The target is a ParB/Sulfiredoxin domain-containing protein from Gammaproteobacteria.

Target sequence: MSPQDLKPNEEVIPERVEWLQQKVLHEQIWRVPITVDRLSGSIMDGHHRHLVACRLGLAKVPCILLDYDEVEFISTHPSRALTPKCVIEHAQAGQRLPAKSTRHQFVRPLPNCNISLKLLIDNSYQLDYHALRI

Starting binder: GKEKIIIINAYPEDGRVFAEIYVYDLEAIEKAKDPDDYKYLQSYKLEAKDAKELLKKLIKVLKKLKKENPNIVEVHLWTSGIDIDYEALELN

The predicted pose of the binder on its target:
């Protein structure tokens, strides 16, 4: 997906963004996909990576599209019991919850993608993901 | 037997196509603190002139891995700038 198609819903920690940006630039590899709500484009996990992708001007970022019924959602907001609906509404409104307001647990650890940054800069490359059965 | 995960990255470079294949122990991934700390058990790098030839090589490697590792629970395919008939990779 293009980074501009993703909708953040949570504030980032600036020091973590800077650290992650330097790591990606040094390694020239994108290792961890961003998880995204399929219907809304709201980010589940990867807000810091999303901002890095925007700063680097990437044409595409590796994403895994999920539905919330596939994910355990945990509100970690200090004063509110957030729901996925609340999170999606913030994303759609261009509003952001405080950093670390949500946590998502997946059935299995997310796969590394290890995609060269040069393939993400060039808008002519189609980036696709498939879960296979063998 | 221990459960395993396969990750495949397929991409074009210098007029050819490549696939990198990594086999991971699921338990080792679950124990890792950071996805960047994932250590694979095996890796392969395939090279072909086009996607059709690469697919044939991928099928051969995946059949071998399935035979050697009966407990493969997940296979993940990332493609960048290459059109692979991924349904042919779903072995039964």
């Amino acid at each position: 997906m293009s980074p501009q198609d993703l909708k953040p819903n949570e504030e980032v920690i600036p020091e973590r963004v800077e650290w992650l940006q330097q790591k990606v630039l040094h390694e020239q590899i994108w290792r961890v996909p961003i998880t995204v709500d399929r219907l809304s484009g709201s980010i589940m996990d990867g807000h810091h990576r999303h901002l890095v992708a925007c700063r680097l001007g990437l044409a595409k970022v590796p994403c895994i599209l999920l539905d919330y019924d596939e994910v355990e959602f945990i509100s970690t907001h200090p004063s509110r019991a957030l729901t996925p609906k609340c999170v999606i509404e913030h994303a759609q409104a261009g509003q952001r919850l405080p950093a670390k307001s949500t946590r998502h647990q997946f059935v299995r650890p997310l796969p590394n993608c290890n995609i060269s940054l040069k393939l993400l800069i060039d808008n002519s490359y189609q980036l696709d993901y498939h879960a296979l059965r063998i | 037997g221990k459960e395993k995960i396969i990750i495949i990255n397929a991409y074009p470079e210098d007029g050819r196509v490549f696939a990198e294949i990594y086999v991971y122990d699921l338990e080792a991934i679950e124990k890792a603190k950071d996805p960047d700390d994932y250590k694979y058990l095996q890796s392969y790098k395939l090279e072909a002139k086009d996607a059709k030839e690469l697919l044939k090589k991928l099928i051969k490697v995946l059949k071998k891995l399935k035979k050697e590792n009966p407990n493969i629970v997940e296979v993940h395919l990332w493609t960048s700038g290459i059109d692979i008939d991924y349904e042919a990779l779903e072995l039964n």

All structures and binding effects here are computed, and none has been measured in a lab.

## Design 1: Trp78

The starting binder is the first reference. This design puts phenylalanine in place of Trp78, a strand residue nestled among target Pro33, Pro62, Ile64, Cys113, Ile115 and Tyr129. It is a poorer predicted binder. Phenylalanine misses the prolines and Ile64, so its ring is probably too small for this hydrophobic pocket.

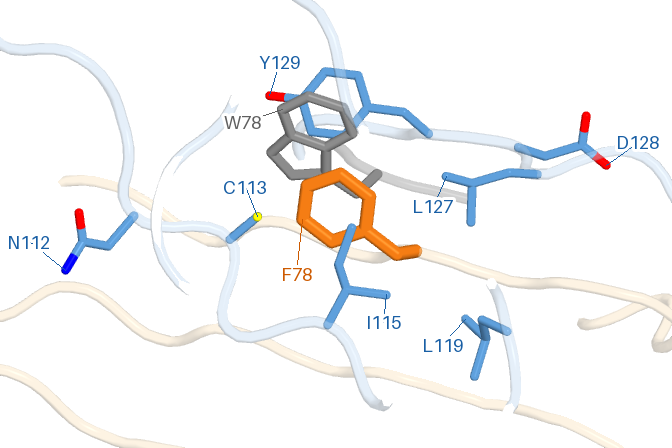
Phenylalanine (orange) in place of Trp78 (gray), with target residues (blue) including Cys113, Ile115 and Tyr129. Each close-up shows one of several predicted models, with close polar atoms joined by dashes; the text follows the consensus of the predictions, so the two can differ.

## Design 2: Tyr11

Isoleucine goes in place of Tyr11, which rests on target Leu119. The mutation is computed to be unfavorable. Isoleucine still reaches Leu119, so the cost may be indirect: binder Pro12 leaves target Tyr125, and binder Gly81 loses its backbone hydrogen bond to target Gln126.

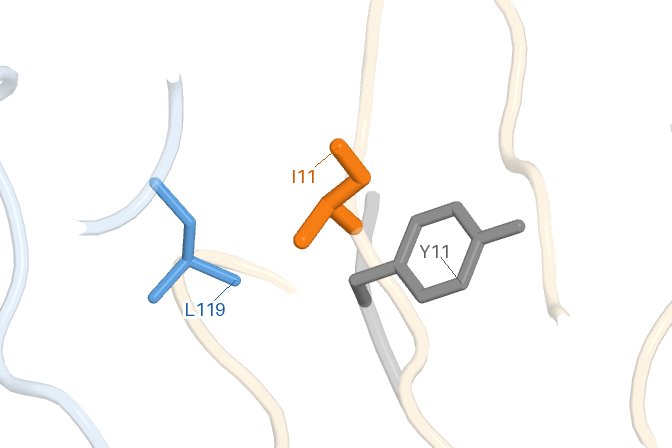
Isoleucine in place of Tyr11, beside target Leu119.

## Design 3: Asp34

Here glycine stands in place of Asp34, a loop residue with no lasting target contact. The design comes out ahead in the prediction and becomes the reference. Glycine makes no lasting contact either, so the contacts don't explain the gain.

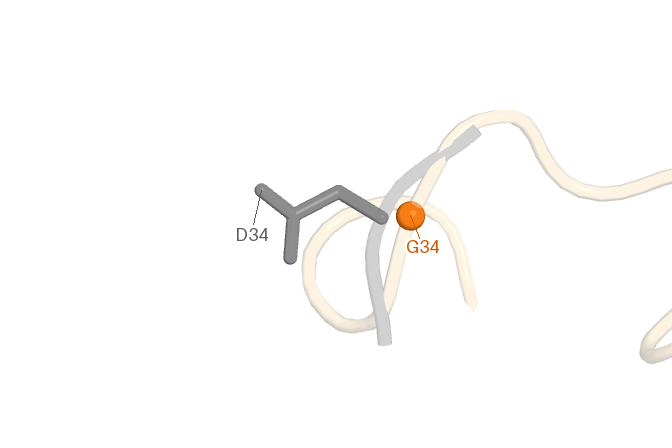
Glycine in place of Asp34, with no target residue near enough to draw.

## Design 4: Lys66 and Leu91

This design has glutamate in place of Lys66 and alanine in place of Leu91. Both originals touch target Ile134, and the lysine hydrogen-bonds to its backbone. The pair is expected to hurt. Neither replacement holds Ile134, and binder Leu62 lets go too, which probably outweighs new contacts between binder Glu90 and target Arg133.

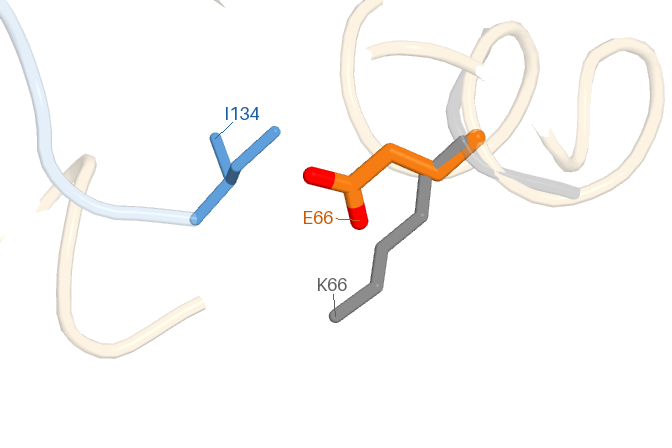
Glutamate in place of Lys66, near target Ile134.

## Design 5: Pro35 and Leu89

Isoleucine goes in place of Pro35, which touches target Val32 and hydrogen-bonds through its backbone to Asn112, and glutamate in place of Leu89, which lies against target Leu132. The prediction scores far below the reference. Both positions disengage. Losing proline's rigidity or putting a charge beside a leucine could each be responsible.

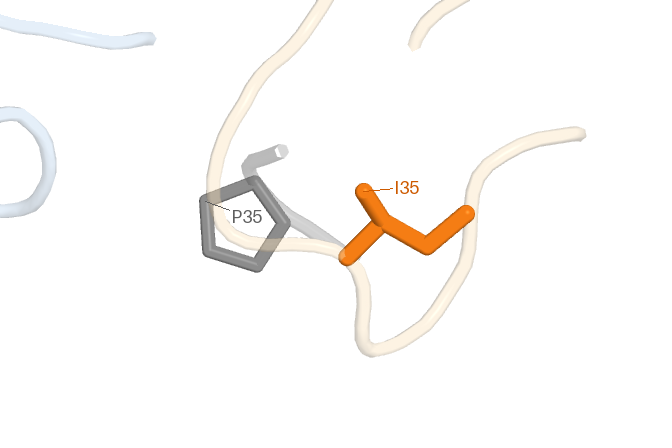
Isoleucine in place of Pro35, with the old binder overlaid on the new pose and no target residue in range.

## Design 6: Ile29 and His76

The mutations are alanine in place of Ile29, which touches target Pro109, and phenylalanine in place of His76, which sits against target Pro111 and Tyr129 and hydrogen-bonds to the tyrosine. This is a much poorer predicted binder. Alanine loses Pro109. Phenylalanine keeps the packing and adds target Ala131, but cannot hydrogen-bond. Either loss may contribute.

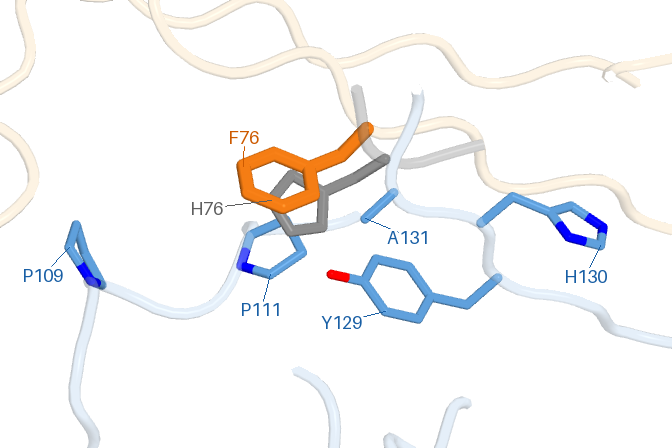
Phenylalanine in place of His76, among target Pro111, Tyr129 and Ala131.

## Design 7: Glu30 and Pro35

Glutamine in place of Glu30 comes with asparagine in place of Pro35. On the target, the glutamate meets Pro109, and the proline Val32 and Asn112. The design comes out behind in the prediction. Glutamine keeps Pro109, whereas asparagine only grazes Val32 and lacks the Asn112 bond, making the loop the likelier cause.

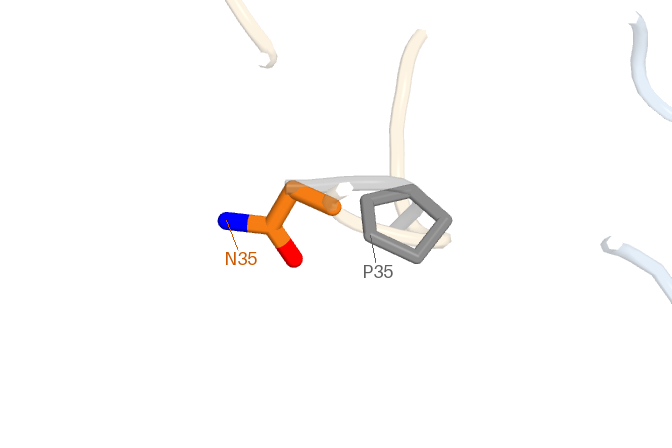
Asparagine in place of Pro35, with the old binder overlaid on the new pose and no target residue in range.

## Design 8: Asn9 and Tyr11

Leucine goes in place of Asn9, which hydrogen-bonds to the target backbone at Cys113 and Asn114, and valine in place of Tyr11, on target Leu119. The combination is computed to be unfavorable. Leucine only brushes the target. Valine keeps Leu119, but the Pro12 and Gly81 contacts disappear from the binder as in design 2, so both mutations may cost something.

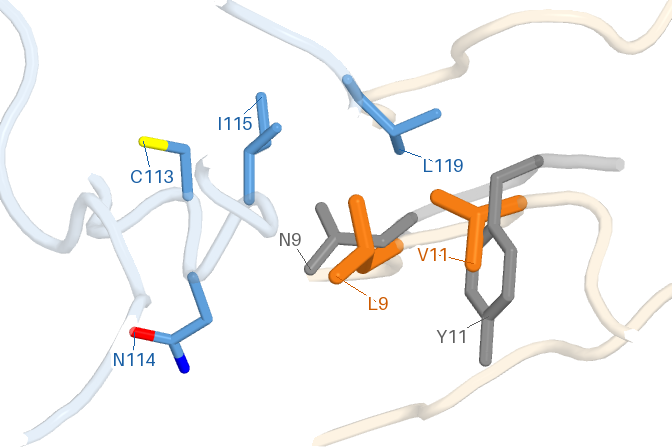
Leucine in place of Asn9 and valine in place of Tyr11, near target Cys113, Asn114 and Leu119.

## Design 9: Ile29 and Glu30

Two helix residues on target Pro109 change: alanine in place of Ile29 and aspartate in place of Glu30. Together they are expected to hurt. Aspartate holds Pro109, alanine hardly reaches it, and binder Pro35 loses its bond to target Asn112. Shortening both side chains may loosen this edge.

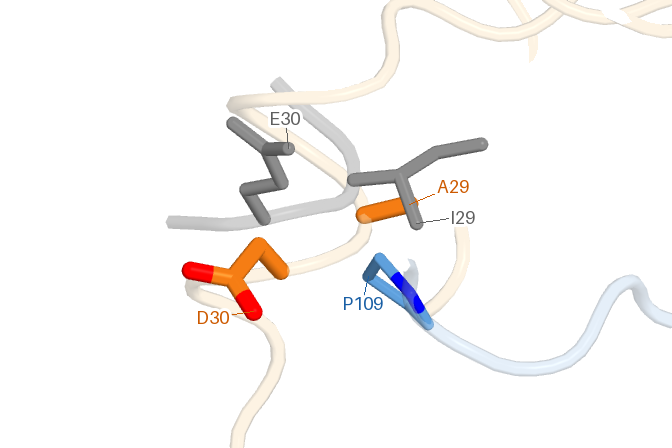
Alanine in place of Ile29 and aspartate in place of Glu30, beside target Pro109.

## Design 10: His76 and Gly81

Asparagine goes in place of both His76, partner of target Pro111 and Tyr129, and Gly81, whose backbone pairs with target Gln126. The design falls far behind in the prediction. Those contacts all survive, and binder Asn81 takes over target Tyr125 from binder Pro12. The contacts don't account for so large a drop.

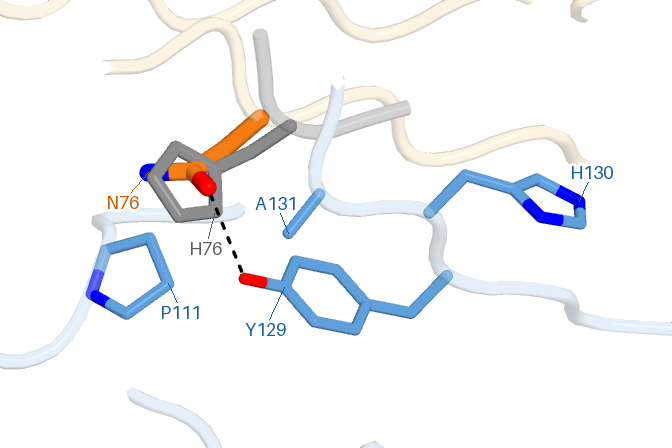
Asparagine in place of His76, near target Pro111 and Tyr129.

## Design 11: His76

The only mutation is arginine in place of His76, which lies against target Pro111 and Tyr129. It is computed to be strongly unfavorable. Arginine keeps the packing but hydrogen-bonds to the backbone of target Pro109 instead of Tyr129, and binder Glu74 loses its salt bridge to target Arg108. A long, positive side chain seems to upset this polar network.

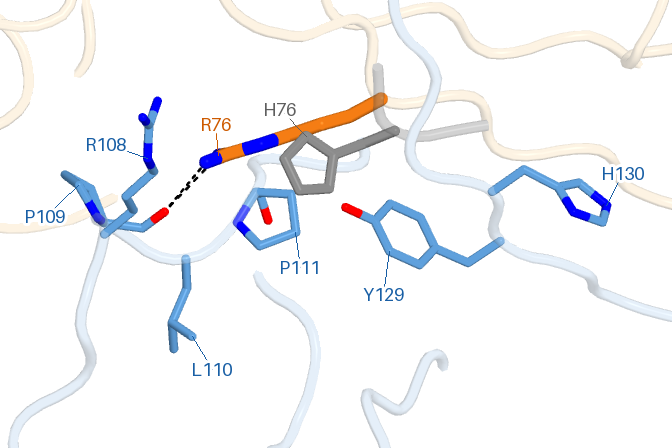
Arginine in place of His76, with target Arg108, Pro109, Pro111 and Tyr129.

## Design 12: Asn9 and His76

With tyrosine in place of Asn9 and aspartate in place of His76, this design alters the hydrogen-bond partners of target Cys113, Asn114 and Tyr129. It is a far poorer predicted binder. No reliable binding pose emerges, so crowding by tyrosine or burial of aspartate's charge is only a guess.

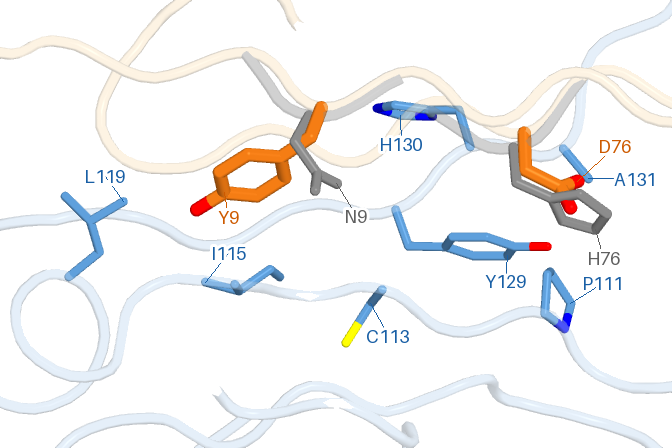
Tyrosine in place of Asn9 and aspartate in place of His76, overlaid on the reference pose near target Cys113 and Tyr129.

## Design 13: Val75 and Trp78

Leucine goes in place of both Val75, which touches target Leu132 and Ile134, and the pocket residue Trp78. The prediction scores far below the reference, and the binder cannot be placed with confidence. An underfilled pocket would fit design 1, though the two mutations aren't separated.

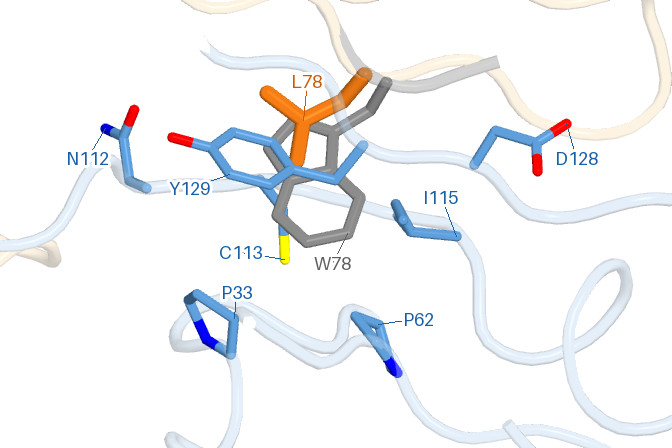
Leucine in place of Trp78, with target Pro33, Pro62, Ile115 and Tyr129.

## Design 14: Ile7 and Ile29

Threonine goes in place of Ile7, on target Pro111, and alanine in place of Ile29, on target Pro109. This is a much better predicted binder, and both mutations enter the reference. Threonine skims target Pro111, Asn112 and Cys113, while alanine keeps Pro109. Binder Ile5 and Tyr24 now reach Pro111, so the smaller side chains may let the surfaces settle together. Ala29 also appeared in two poorer designs, and neither mutation is tested alone.

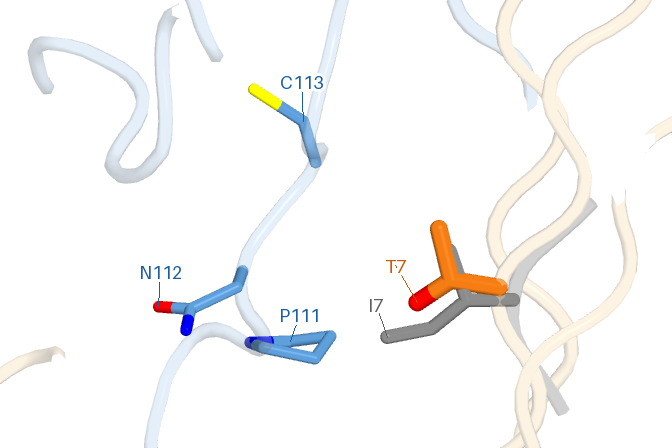
Threonine in place of Ile7, beside target Pro111, Asn112 and Cys113.

## Design 15: Leu62 and Ser80

This design has phenylalanine in place of Leu62, which touches target Ile134, and valine in place of Ser80, which touches target Leu119. Its prediction scores above the reference, which it replaces. Phenylalanine makes no lasting contact, while valine spans target Ile115, Leu119 and Tyr125. Being hydrophobic and suited to strands, valine is a plausible contributor, though its effect isn't isolated.

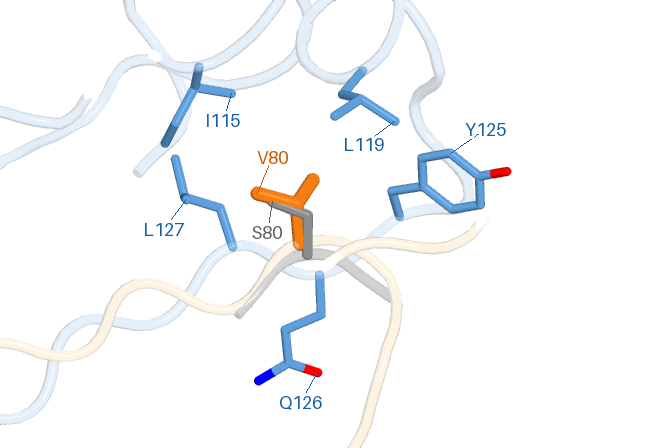
Valine in place of Ser80, among target Ile115, Leu119 and Tyr125.

## Design 16: Asp37 and Val75

Glutamate goes in place of Asp37, which has no stable target partner, and alanine in place of Val75, on target Leu132 and Ile134. Predicted binding is about unchanged. Glutamate stays unengaged, and alanine keeps both contacts and the backbone bond to Leu132, which may explain the tolerance.

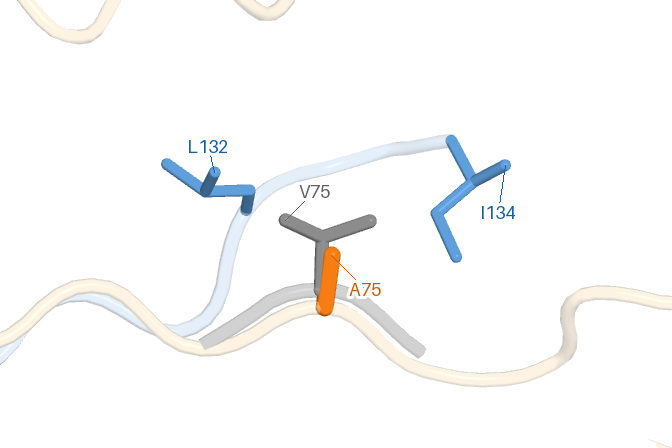
Alanine in place of Val75, beside target Leu132 and Ile134.

## Design 17: Val75

On the same reference, alanine in place of Val75 is tried alone against target Leu132 and Ile134. It comes out roughly level in the prediction and isn't kept. The Ile134 contact goes but Leu132 stays, suggesting that backbone pairing matters more here than valine's bulk.

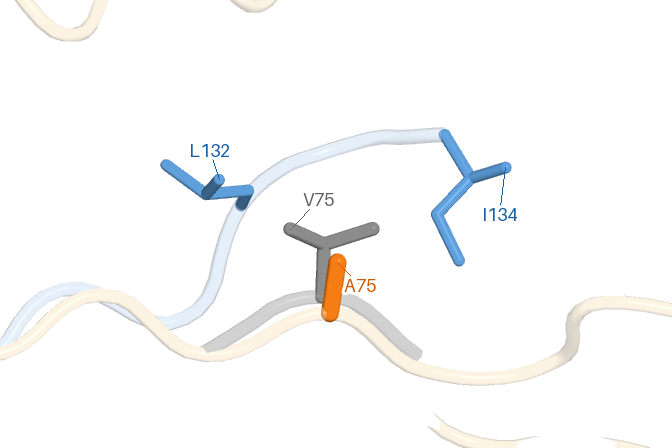
Alanine in place of Val75 as a single mutation, near target Leu132 and Ile134.

## Design 18: Pro35 and Val80

Alanine goes in place of Pro35, now on target Val32, Leu110 and Asn112, and arginine in place of Val80, on target Ile115, Leu119 and Tyr125. The pair is expected to hurt badly. Alanine disengages, and binder Tyr38 and Tyr40 lose hydrogen bonds to the target. Arginine gains a salt bridge to target Asp122 but drops Ile115. The new charge pair apparently cannot offset these losses.

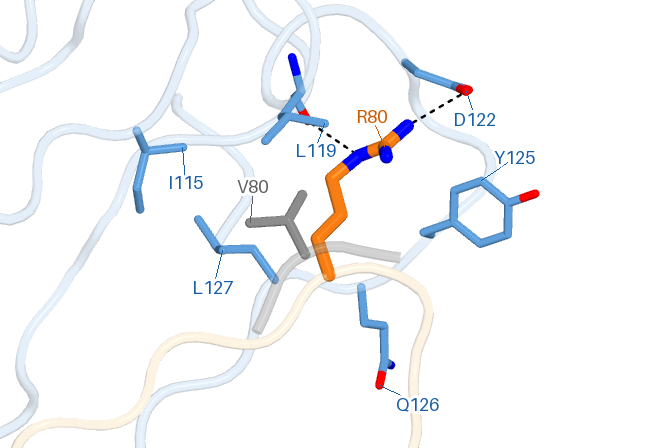
Arginine in place of Val80, with target Ile115, Leu119, Asp122 and Tyr125.

## What the predictions favor

Design 15 is the best overall, a far better predicted binder than the start, with a confidently modelled interface. It carries Thr7, Ala29, Gly34, Phe62 and Val80.

Final binder: GKEKIITINAYPEDGRVFAEIYVYDLEAAEKAKGPDDYKYLQSYKLEAKDAKELLKKLIKVFKKLKKENPNIVEVHLWTVGIDIDYEALELN

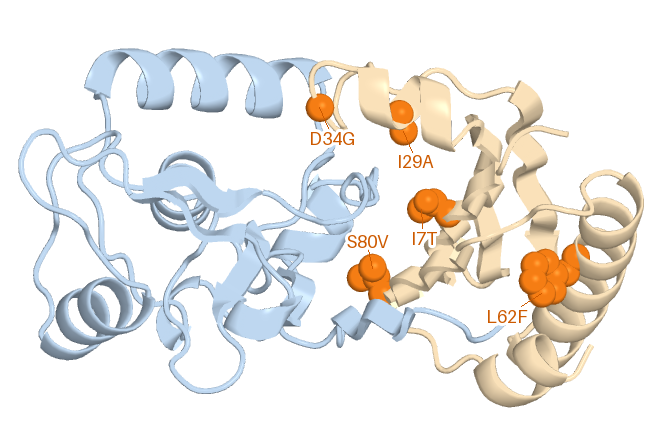
The final complex, with the target pale blue, the binder pale orange and the mutated side chains as orange spheres.

The predictions favor a binder strand whose backbone, from residue 75 to 81, pairs with target Leu132, His130, Asp128 and Gln126. Along it, they prefer tryptophan at 78 to fill the pocket, histidine at 76 to pack and hydrogen-bond with target Tyr129, and probably a compact hydrophobic residue at 80. Position 75 accepts valine or alanine.

Elsewhere on the binder, they favor Tyr11 and Gly34. Paired mutations also point to hydrogen-bonding Asn9, rigid Pro35, small side chains at 7 and 29 together, and hydrophobic Leu89. Avoid shrinking Trp78, replacing His76 or Pro35, or giving up nonpolar packing for a new charge.